# Antibody Fv variants against a 5-hydroxyisourate hydrolase

The site on this 5-hydroxyisourate hydrolase, from Candidatus Pelagibacterales, poses a mixed chemical problem. Its strands expose nonpolar side chains, while the adjoining turns and loops present backbone polar groups and an acidic residue. An antibody must cover the former without leaving the latter buried and unpaired.

Target sequence: MSNGYLTTHVLDIYNGTPGKGIKGEIYIIENNKKNKIKEFNLNNEGRSESPILNKEEFRIGKYELVFYCGEYFKKFTNIKEPFFIDDVIIRFGINDTDQHYHVPLLVSPWSYSTYRGS

Starting Fv: VH: QVQLPESGPRLVKPSETLSLTCSVSGESIGKSYSLLTWIRQHPGKGLEWIGNILGPTMTHYSPSLKTRLTISIDTSKNQFYLRLNSATAADTAVYYCARAPLFRLPGNKYVFIMDVWGQGTTVTVSS VL: DIVMTQSPLSLPVTPGEPASISCRSSQSLLHSNGLTYLDWYLQKPGQSPQLLIYLASNRFSGVPDRFSGSGSGTYFTLKISRVEAEDVGVYYCMQSLQLPHTFGQGTKVEIK

The two are predicted to dock like this:
């Protein structure tokens, strides 16, 4: 059966801390429509407490992660709104159900970086 | 260990583009959380920060150079680049690349610390 | 831009004696996260800069313990408890709190 799973790690590089409490959502993209799978909140380390996708949810397909960084930065900065980087949306593909997929996010109010991590 | 040799033409004519390459060895820049940085030093002067890049899209440029400056990365070649358009004699300097990895500190803090520099390359802008 | 001002700009020393270099910033380098974004570098003759001290007071790996950094807010000091001949070169402070990152003018330490 599947040995793969999906994880994330969000770092607030403006403050130099994990993205504690950032809200996220994950969608699957089917027939050009996005369908929400679940919502999650990042813990004290900027991670989800468990893999974002369980074994039944972890399948080949196109996905979209949404991180609500705007409301987070509103709480943790004095920068004039709206932020240049507000919410962050990452669309990606899973094509192997036996792999670990890790989607890190380095984010500030002015830019972000993501890649397939390990 | 990690090394960052700079390369490129040592002589650039005025109005042409100054182009430098930093070749990184000892780590993969496509998989690390390092700010990749350019710094220069004019003859007989101190250090001037030029700009940096984190991943393919997060770039920061010195305001004095911003309109002429591009920093880019090629993770497949493990290299990053400096392009400075419309060069003048004032751009004559030793150019350094450096990296600032993301260090985890006590108290769950993260900071970029510039710990490794290249050897520097002298670029002269002259007719 | 945060202006970094070093003093003295030239520091002749006798080996075995202490040395002290100061660095002032035009505004506080203390971040709300509790860290102070001030680093010290040494550029030995003919070499590229090397990191000595990060975050005001932390010695980088491999740096001799005769080097120490202190200070907070807008005033910082690098001390060498007993200068050795290999310590000659130009010392720079740098702030990384705000973009653009800025260096002091440098302090040239040389044997008198």
């Amino acid at each position: 059966m599947s040995n793969g799973y999906l994880t994330t790690h969000v770092l607030d590089i403006y403050n130099g801390t994990p993205g504690k409490g950032i809200k996220g959502e994950i969608y699957i993209i089917e027939n050009n429509k996005k369908n929400k799978i679940k919502e999650f909140n990042l813990n004290n380390e900027g991670r989800s407490e468990s893999p974002i996708l369980n074994k039944e949810e972890f399948r080949i397909g196109k996905y979209e992660l949404v991180f609500y960084c705007g409301e987070y930065f509103k709480k943790f900065t004095n920068i004039k709104e709206p932020f240049f980087i507000d919410d962050v949306i990452i669309r990606f593909g899973i094509n192997d159900t036996d792999q670990h997929y890790h989607v890190p996010l380095l984010v500030s109010p002015w830019s972000y970086s993501t890649y397939r991590g390990s | 260990q990690v090394q960052l040799p700079e390369s490129g033409p040592r002589l650039v004519k005025p109005s042409e583009t100054l182009s430098l390459t930093c070749s990184v060895s000892g780590e993969s820049i496509g998989k690390s959380y390092s700010l990749l940085t350019w710094i220069r030093q004019h003859p007989g002067k101190g250090l001037e920060w030029i700009g940096n890049i984190l991943g393919p899209t997060m770039t920061h440029y010195s305001p004095s150079l911003k309109t002429r400056l591009t920093i880019s990365i090629d993770t497949s070649k493990n290299q990053f680049y400096l392009r400075l358009n419309s060069a003048t004699a004032a751009d004559t300097a030793v150019y350094y690349c450096a990296r600032a990895p993301l260090f985890r500190l006590p108290g769950n803090k993260y900071v970029f610390i510039m710990d490794v520099w290249g050897q520097g390359t002298t670029v002269t802008v002259s007719s | 831009d945060i202006v970094m001002t070093q003093s003295p700009l030239s520091l002749p020393v006798t080996p075995g004696e202490p040395a002290s270099i100061s660095c002032r910033s035009s505004q506080s380098l203390l971040h709300s996260n509790g860290l102070t974004y001030l680093d010290w570098y040494l550029q030995k003759p003919g070499q590229s800069p090397q990191l000595l001290i990060y975050l005001a007071s932390n010695r980088f790996s491999g740096v001799p313990d005769r080097f120490s950094g202190s200070g907070s807010g807008t005033y910082f000091t690098l001390k060498i408890s007993r200068v050795e001949a290999e310590d000659v070169g130009v010392y720079y402070c740098m702030q990384s709190l705000q973009l653009p990152h800025t260096f002091g003018q440098g302090t040239k330490v040389e044997i008198k």

All structures and binding effects described here were computed, and none has been tested by experiment. Numbering is sequential along each chain; antibody residues are marked heavy or light, and all others belong to the target.

In the starting model, heavy Tyr33 lay against target Leu11, Pro104, Leu106 and Tyr115. In CDR-H3, heavy Tyr110 ran alongside target Gly16 to Pro18, and heavy Arg104 formed a salt bridge with Glu45. CDR-L1 met target Tyr14 and Asn15. Each variant was compared with its parent, the best design up to that point.

Variant 1. Heavy tyrosine 33 to tryptophan with heavy glycine 55 to asparagine ranked better and became the parent. In CDR-H1, the indole kept the tyrosine's packing partners, added target Leu105 and Ser113, and hydrogen-bonded to Ser113 instead of Tyr115. In CDR-H2, the backbone of heavy Asn55 also bonded to Ser113, which glycine had only grazed, although heavy Leu54 lost Leu106. Broader nonpolar coverage and the new bonds could both have contributed.

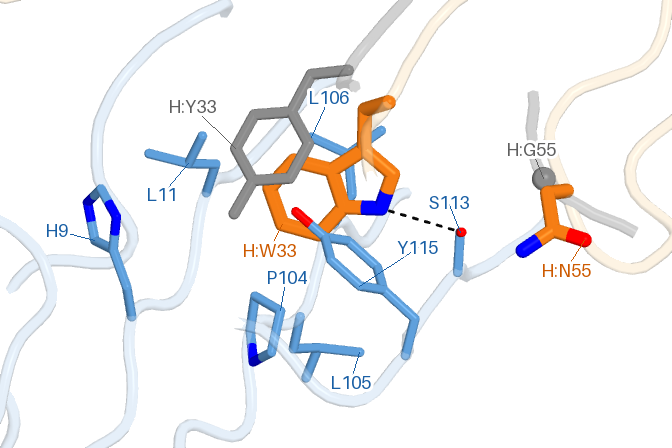
Heavy tyrosine 33 to tryptophan and glycine 55 to asparagine near target Leu11, Pro104, Leu106, Ser113 and Tyr115, with old side chains gray, new ones orange and target residues blue. Dashes in these pictures mark polar contacts in a single prediction; the text goes by what most predictions agree on, which may be fewer bonds.

Variant 2. With heavy arginine 104 to methionine and heavy lysine 109 to glutamine, predicted affinity was much lower, and the parent was kept. No reliable binding pose emerged. In the parent, these CDR-H3 residues had paired with target Glu45 and rested on Thr17, respectively. Both mutations removed a positive charge, and methionine cannot form the salt bridge, a plausible but unisolated cause.

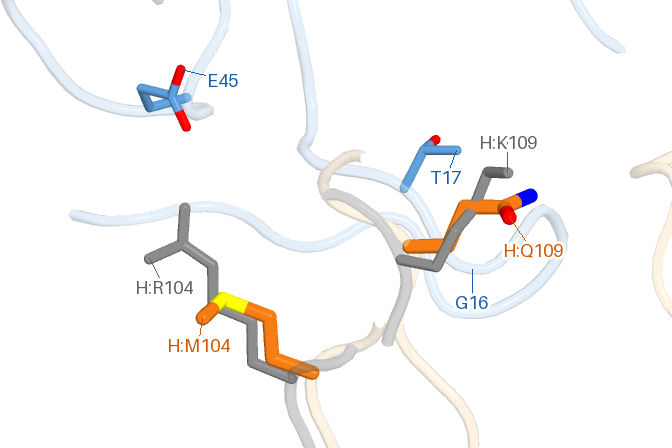
Heavy arginine 104 to methionine and lysine 109 to glutamine, with target Gly16, Thr17 and Glu45.

Variant 3. Heavy glycine 30 to serine plus heavy leucine 102 to tyrosine ranked worse and was set aside. The serine in CDR-H1 made only glancing contact, with target Tyr115 and Arg116. In CDR-H3, the tyrosine packed against Leu11, Ile13 and Leu106, where leucine had hardly reached, and heavy Leu54 regained Leu106. The added contacts did not explain the result, though placing a hydroxyl among nonpolar side chains may have carried a cost.

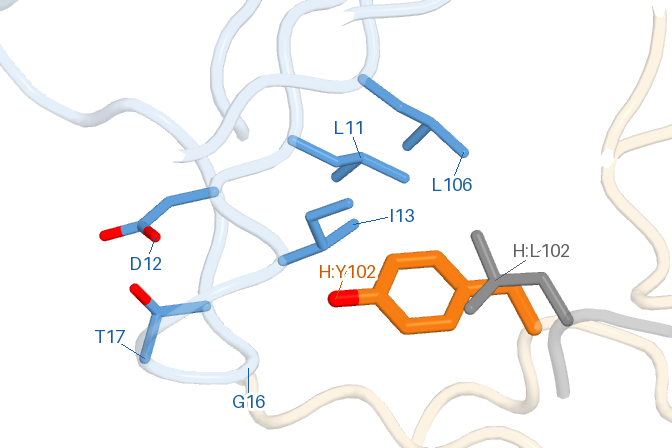
Heavy leucine 102 to tyrosine beside target Leu11, Ile13 and Leu106.

Variant 4. Heavy leucine 102 to phenylalanine, heavy lysine 109 to arginine and light serine 32 to proline were together favored by the calculation, giving a new parent. The phenyl ring settled on target Leu11 and Leu106, bringing aromatic bulk without a hydroxyl. Arginine kept the Thr17 contact and hydrogen-bonded to the backbone of Asn15 and Gly16, a role suited to its multiple donors. The CDR-L1 proline brushed Tyr14 where serine had brushed Asn15. Light Asn33 gained a bond to the Tyr14 backbone, while heavy Trp33 lost Ser113. The gain could not be assigned to one mutation.

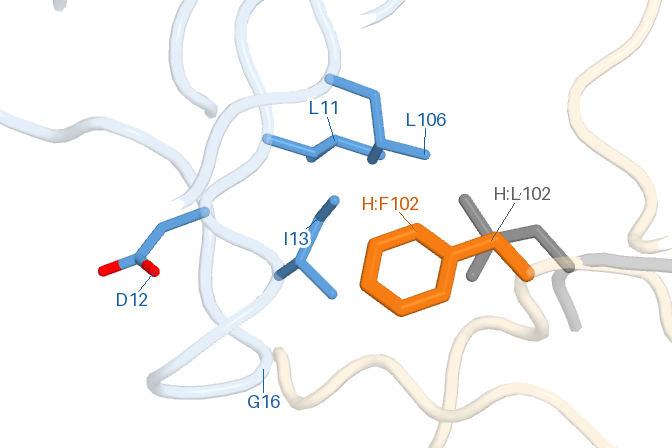
Heavy leucine 102 to phenylalanine beside target Leu11, Ile13 and Leu106.

Variant 5. Heavy arginine 109 to lysine and heavy tyrosine 110 to aspartate gave a much lower predicted affinity and were not retained. The complex could not be modeled with confidence. Heavy Tyr110 had covered target Leu11, Gly16, Thr17 and Pro18 and formed a backbone-to-backbone hydrogen bond with Gly16. A small, charged aspartate probably suited this surface poorly, and lysine had previously lacked arginine's bonds to the turn.

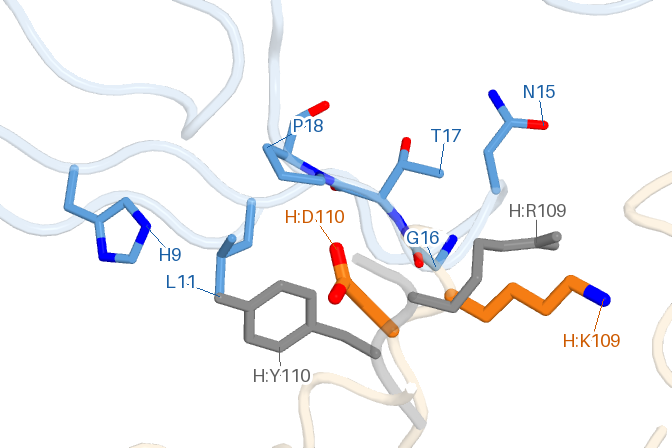
Heavy arginine 109 to lysine and tyrosine 110 to aspartate, laid onto the parent's pose near target Leu11 and Asn15 to Pro18.

Variant 6. Combining heavy arginine 109 to histidine with light proline 32 to glutamate ranked far worse, leaving the parent in place. The binding pose was uncertain. Histidine may have been too short to reach the target Asn15 and Gly16 backbone, while glutamate introduced a charge where proline had lightly touched Tyr14.

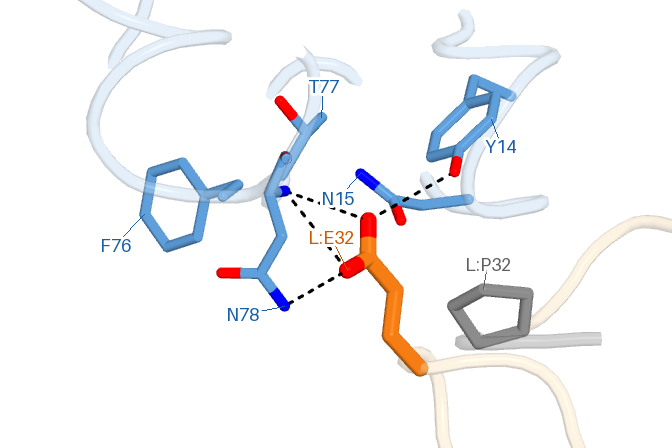
Light proline 32 to glutamate near target Tyr14, Asn15 and Phe76 to Asn78.

Variant 7. Heavy serine 32 to proline with heavy tyrosine 110 to phenylalanine was strongly disfavored by the calculation and dropped. No dependable pose was found. The serine had only skimmed target Tyr115, but proline could have distorted CDR-H1 next to heavy Trp33. Phenylalanine preserved the ring that had lain on Leu11 and Pro18 and removed only its hydroxyl.

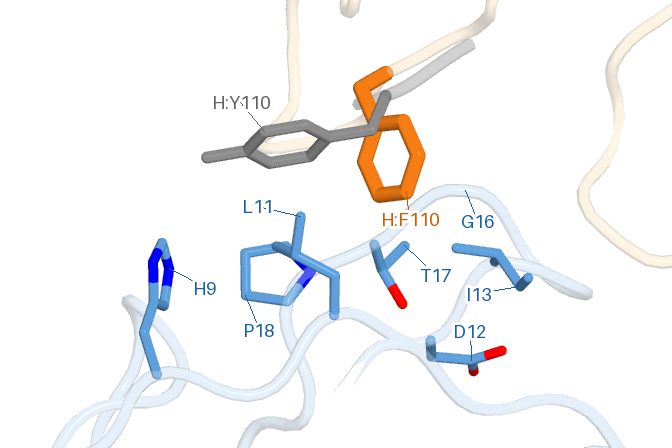
Heavy tyrosine 110 to phenylalanine beside target His9, Leu11 and Gly16 to Pro18.

Variant 8. Heavy leucine 54 to threonine, paired with heavy tyrosine 110 to phenylalanine, ranked far worse and was discarded. Its placement on the target was unresolved. Threonine shortened a CDR-H2 side chain that had packed against target Ser113. The mutation shared with variant 7 cast suspicion on loss of the hydroxyl, although the parent's contacts showed no bond involving that group.

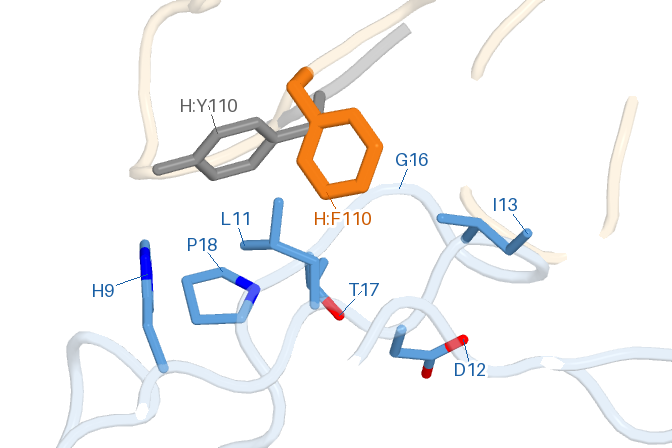
Heavy tyrosine 110 to phenylalanine, with target His9, Leu11, Thr17 and Pro18.

Variant 9. For heavy phenylalanine 103 to glutamate with light leucine 35 to phenylalanine, predicted affinity was higher, and this design became the parent. Neither position, in CDR-H3 and CDR-L1 respectively, touched the target consistently before or after mutation. Contacts therefore offered no explanation, and an indirect effect on loop shape remained conjecture.

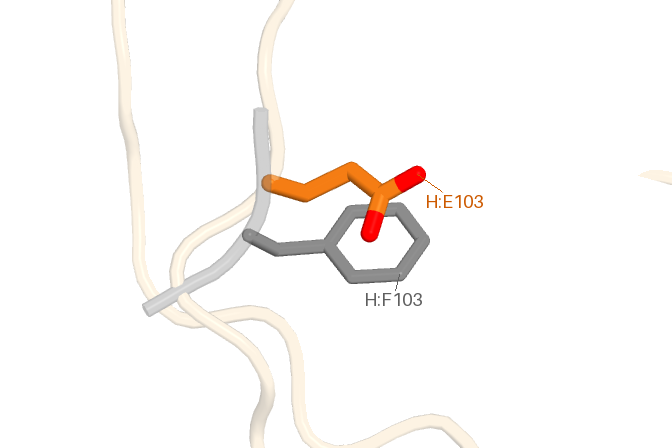
Heavy phenylalanine 103 to glutamate, with no target residue close enough to be drawn.

Variant 10. Heavy arginine 104 to lysine and heavy phenylalanine 112 to leucine ranked far worse, so the parent stood. The model yielded no trustworthy pose. Lysine kept the charge but may have lacked the reach or geometry to pair with target Glu45. The phenylalanine, in CDR-H3, had only marginal contact with Ile13 and Leu106, but might have supported the loop.

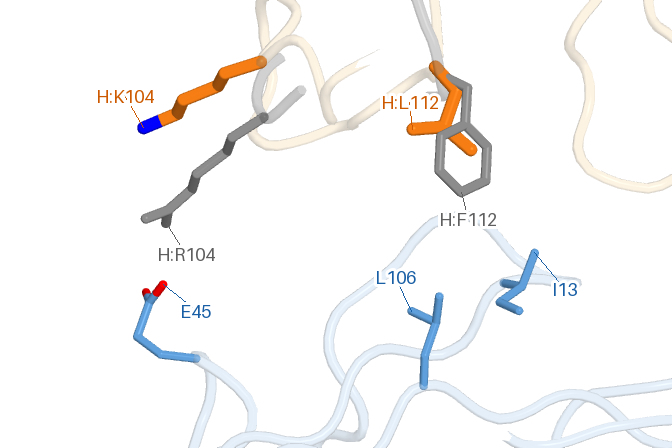
Heavy arginine 104 to lysine and phenylalanine 112 to leucine, laid onto the parent's pose with target Ile13, Glu45 and Leu106.

Variant 11. Heavy leucine 36 to tryptophan, heavy threonine 57 to asparagine and heavy threonine 59 to isoleucine sharply lowered predicted affinity and were not carried forward. No convincing complex resulted. None of these CDR-H1 and CDR-H2 positions had made steady contact with the target, which suggested an effect within the antibody.

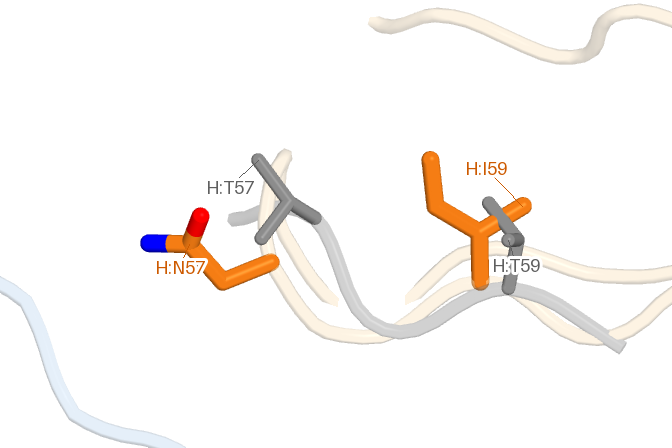
Heavy threonine 57 to asparagine and threonine 59 to isoleucine, laid onto the parent's pose, with no target residue close enough to be drawn.

Variant 12. Heavy tyrosine 110 to phenylalanine, heavy phenylalanine 112 to tyrosine and light proline 32 to histidine were strongly disfavored by the calculation; the parent remained. The pose was again unreliable. The heavy mutations removed a hydroxyl from the ring over target Pro18 and added one near nonpolar Ile13 and Leu106, while histidine replaced the proline beside Tyr14. Phenylalanine at heavy 110 had now fared poorly in different combinations, though never been tried alone.

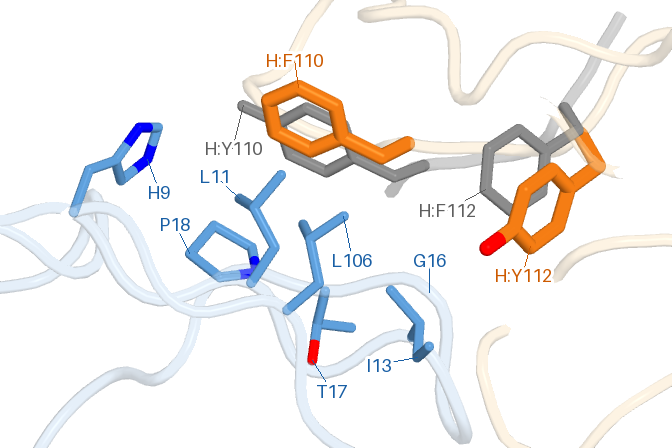
Heavy tyrosine 110 to phenylalanine and phenylalanine 112 to tyrosine, with target Leu11, Ile13, Pro18 and Leu106.

Variant 13. Heavy threonine 57 to asparagine with heavy threonine 59 to isoleucine ranked far worse and was not adopted. No pose could be assigned with confidence. This pair thus sufficed for a large drop without the tryptophan of variant 11. Neither threonine had engaged the target steadily, but they may have shaped CDR-H2 around heavy Met58, which lay against target Ser111.

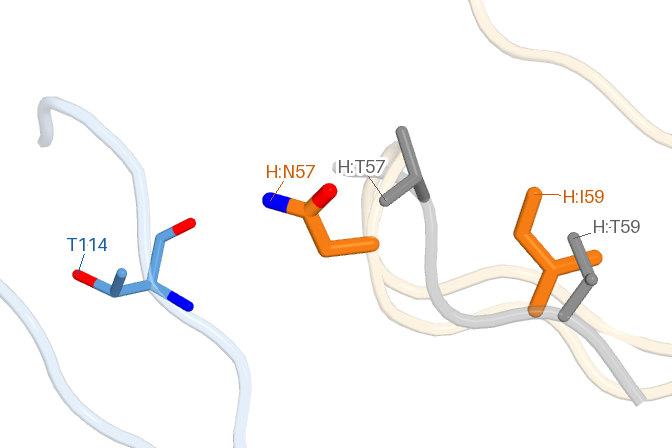
Heavy threonine 57 to asparagine and threonine 59 to isoleucine, laid onto the parent's pose near target Thr114.

Variant 14. With heavy asparagine 55 to lysine and light proline 32 to tryptophan, predicted affinity was lower, and the parent was retained. Lysine preserved the backbone bond to target Ser113 and added packing on Tyr115. The new tryptophan spread over Tyr14, Phe76, Thr77 and Asn78, far beyond proline's reach, and heavy Trp33 recovered its bond to Ser113. These gains did not account for the outcome; losing proline's constraint on CDR-L1 was one possibility.

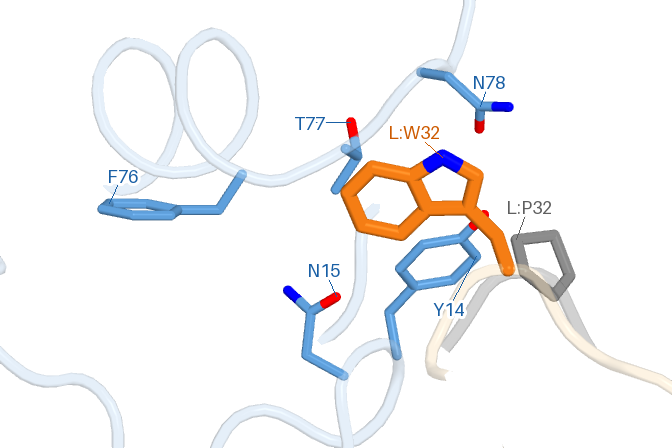
Light proline 32 to tryptophan beside target Tyr14, Asn15 and Phe76 to Asn78.

Variant 15. Heavy asparagine 55 to glycine and heavy phenylalanine 102 to leucine, both returns to the starting residue, ranked far worse and were set aside. Glycine lost the backbone bond to target Ser113, perhaps through greater flexibility, since both asparagine and lysine had made it. Leucine kept Leu106 but lost Leu11. At least one of the two replaced residues therefore mattered in this parent.

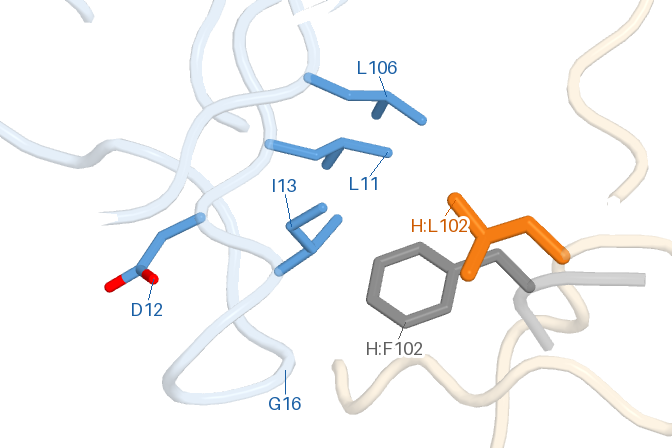
Heavy phenylalanine 102 to leucine near target Leu11, Ile13 and Leu106.

Variant 16. Heavy phenylalanine 102 to tyrosine, heavy arginine 109 to leucine and heavy tyrosine 110 to tryptophan gave a far lower predicted affinity and were dropped. The model did not settle on a credible pose. The mutations added a hydroxyl near target Leu11 and Leu106, removed the donors to Asn15 and Gly16, and enlarged the ring over Pro18. Any of these could have disturbed the fit.

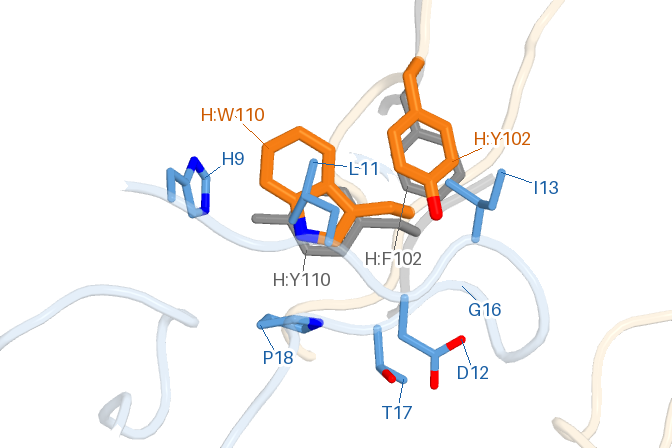
Heavy phenylalanine 102 to tyrosine and tyrosine 110 to tryptophan, with target Leu11, Ile13 and Gly16 to Pro18.

Variant 17. Heavy tryptophan 33 to leucine with light proline 32 to leucine was strongly disfavored by the calculation and not kept. Heavy Leu33 retained target Leu106 and Tyr115 but lost Leu11, Pro104 and Leu105, while light Leu32 only grazed Tyr14 and Asn78. Heavy Arg109 lost its bonds to Asn15 and Gly16, and the light Asn33 bond moved from Tyr14 to Asn15. Heavy Phe102 gained Ile13, and light His31 bonded to the Tyr14 backbone, but these apparently did not offset the losses.

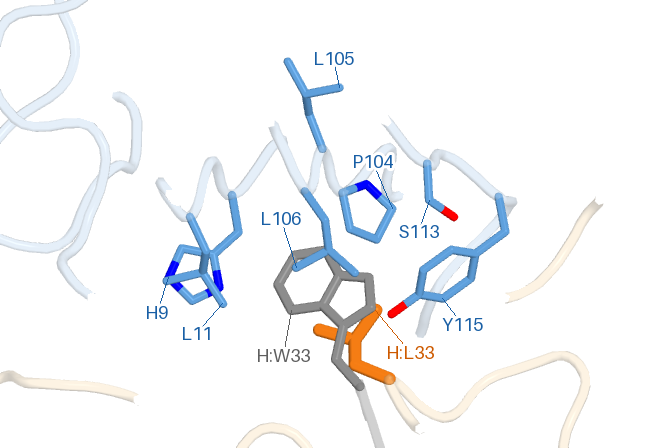
Heavy tryptophan 33 to leucine near target Leu11, Pro104 to Leu106 and Tyr115.

Variant 9 was the best design overall and ranked far better than the start, with a moderately confident predicted interface. It carried heavy Trp33, Asn55, Phe102, Glu103 and Arg109, and light Pro32 and Phe35.

Final Fv: VH: QVQLPESGPRLVKPSETLSLTCSVSGESIGKSWSLLTWIRQHPGKGLEWIGNILNPTMTHYSPSLKTRLTISIDTSKNQFYLRLNSATAADTAVYYCARAPFERLPGNRYVFIMDVWGQGTTVTVSS VL: DIVMTQSPLSLPVTPGEPASISCRSSQSLLHPNGFTYLDWYLQKPGQSPQLLIYLASNRFSGVPDRFSGSGSGTYFTLKISRVEAEDVGVYYCMQSLQLPHTFGQGTKVEIK

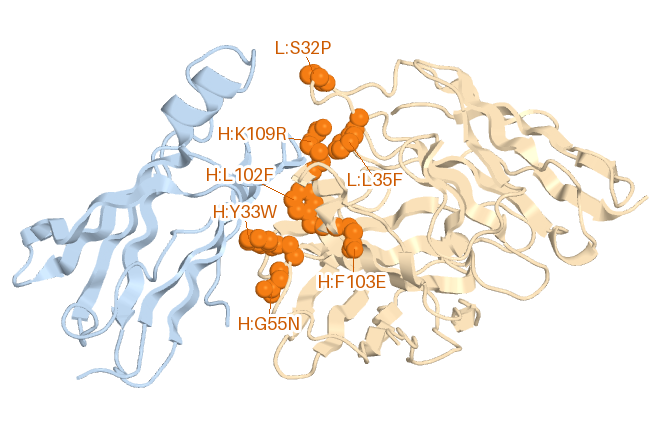
The final complex, with the target pale blue, the antibody pale orange and side chains that differ from the start as orange spheres.

For this target, the predictions favored large aromatic side chains on the nonpolar surface: tryptophan at heavy 33 over Leu11, Pro104 to Leu106 and Tyr115, phenylalanine at heavy 102 over Leu11 and Leu106, and tyrosine at heavy 110 along Gly16 to Pro18. At the polar margin, they favored arginine at heavy 104 for Glu45 and at heavy 109 for the Asn15 and Gly16 backbone, with asparagine at heavy 55 beside Ser113. Heavy Met58 and Asn108 and light His31 and Asn33 completed the interface.

The calculations argued against smaller side chains at heavy 33 or 102, an added hydroxyl at heavy 102, and replacing heavy Arg104, Arg109, Tyr110, Phe112 or light Pro32, even conservatively. They also disfavored exchanging the threonine pair at heavy 57 and 59. Because every variant combined mutations, these preferences remained inferences, and extra contacts alone did not ensure higher predicted affinity.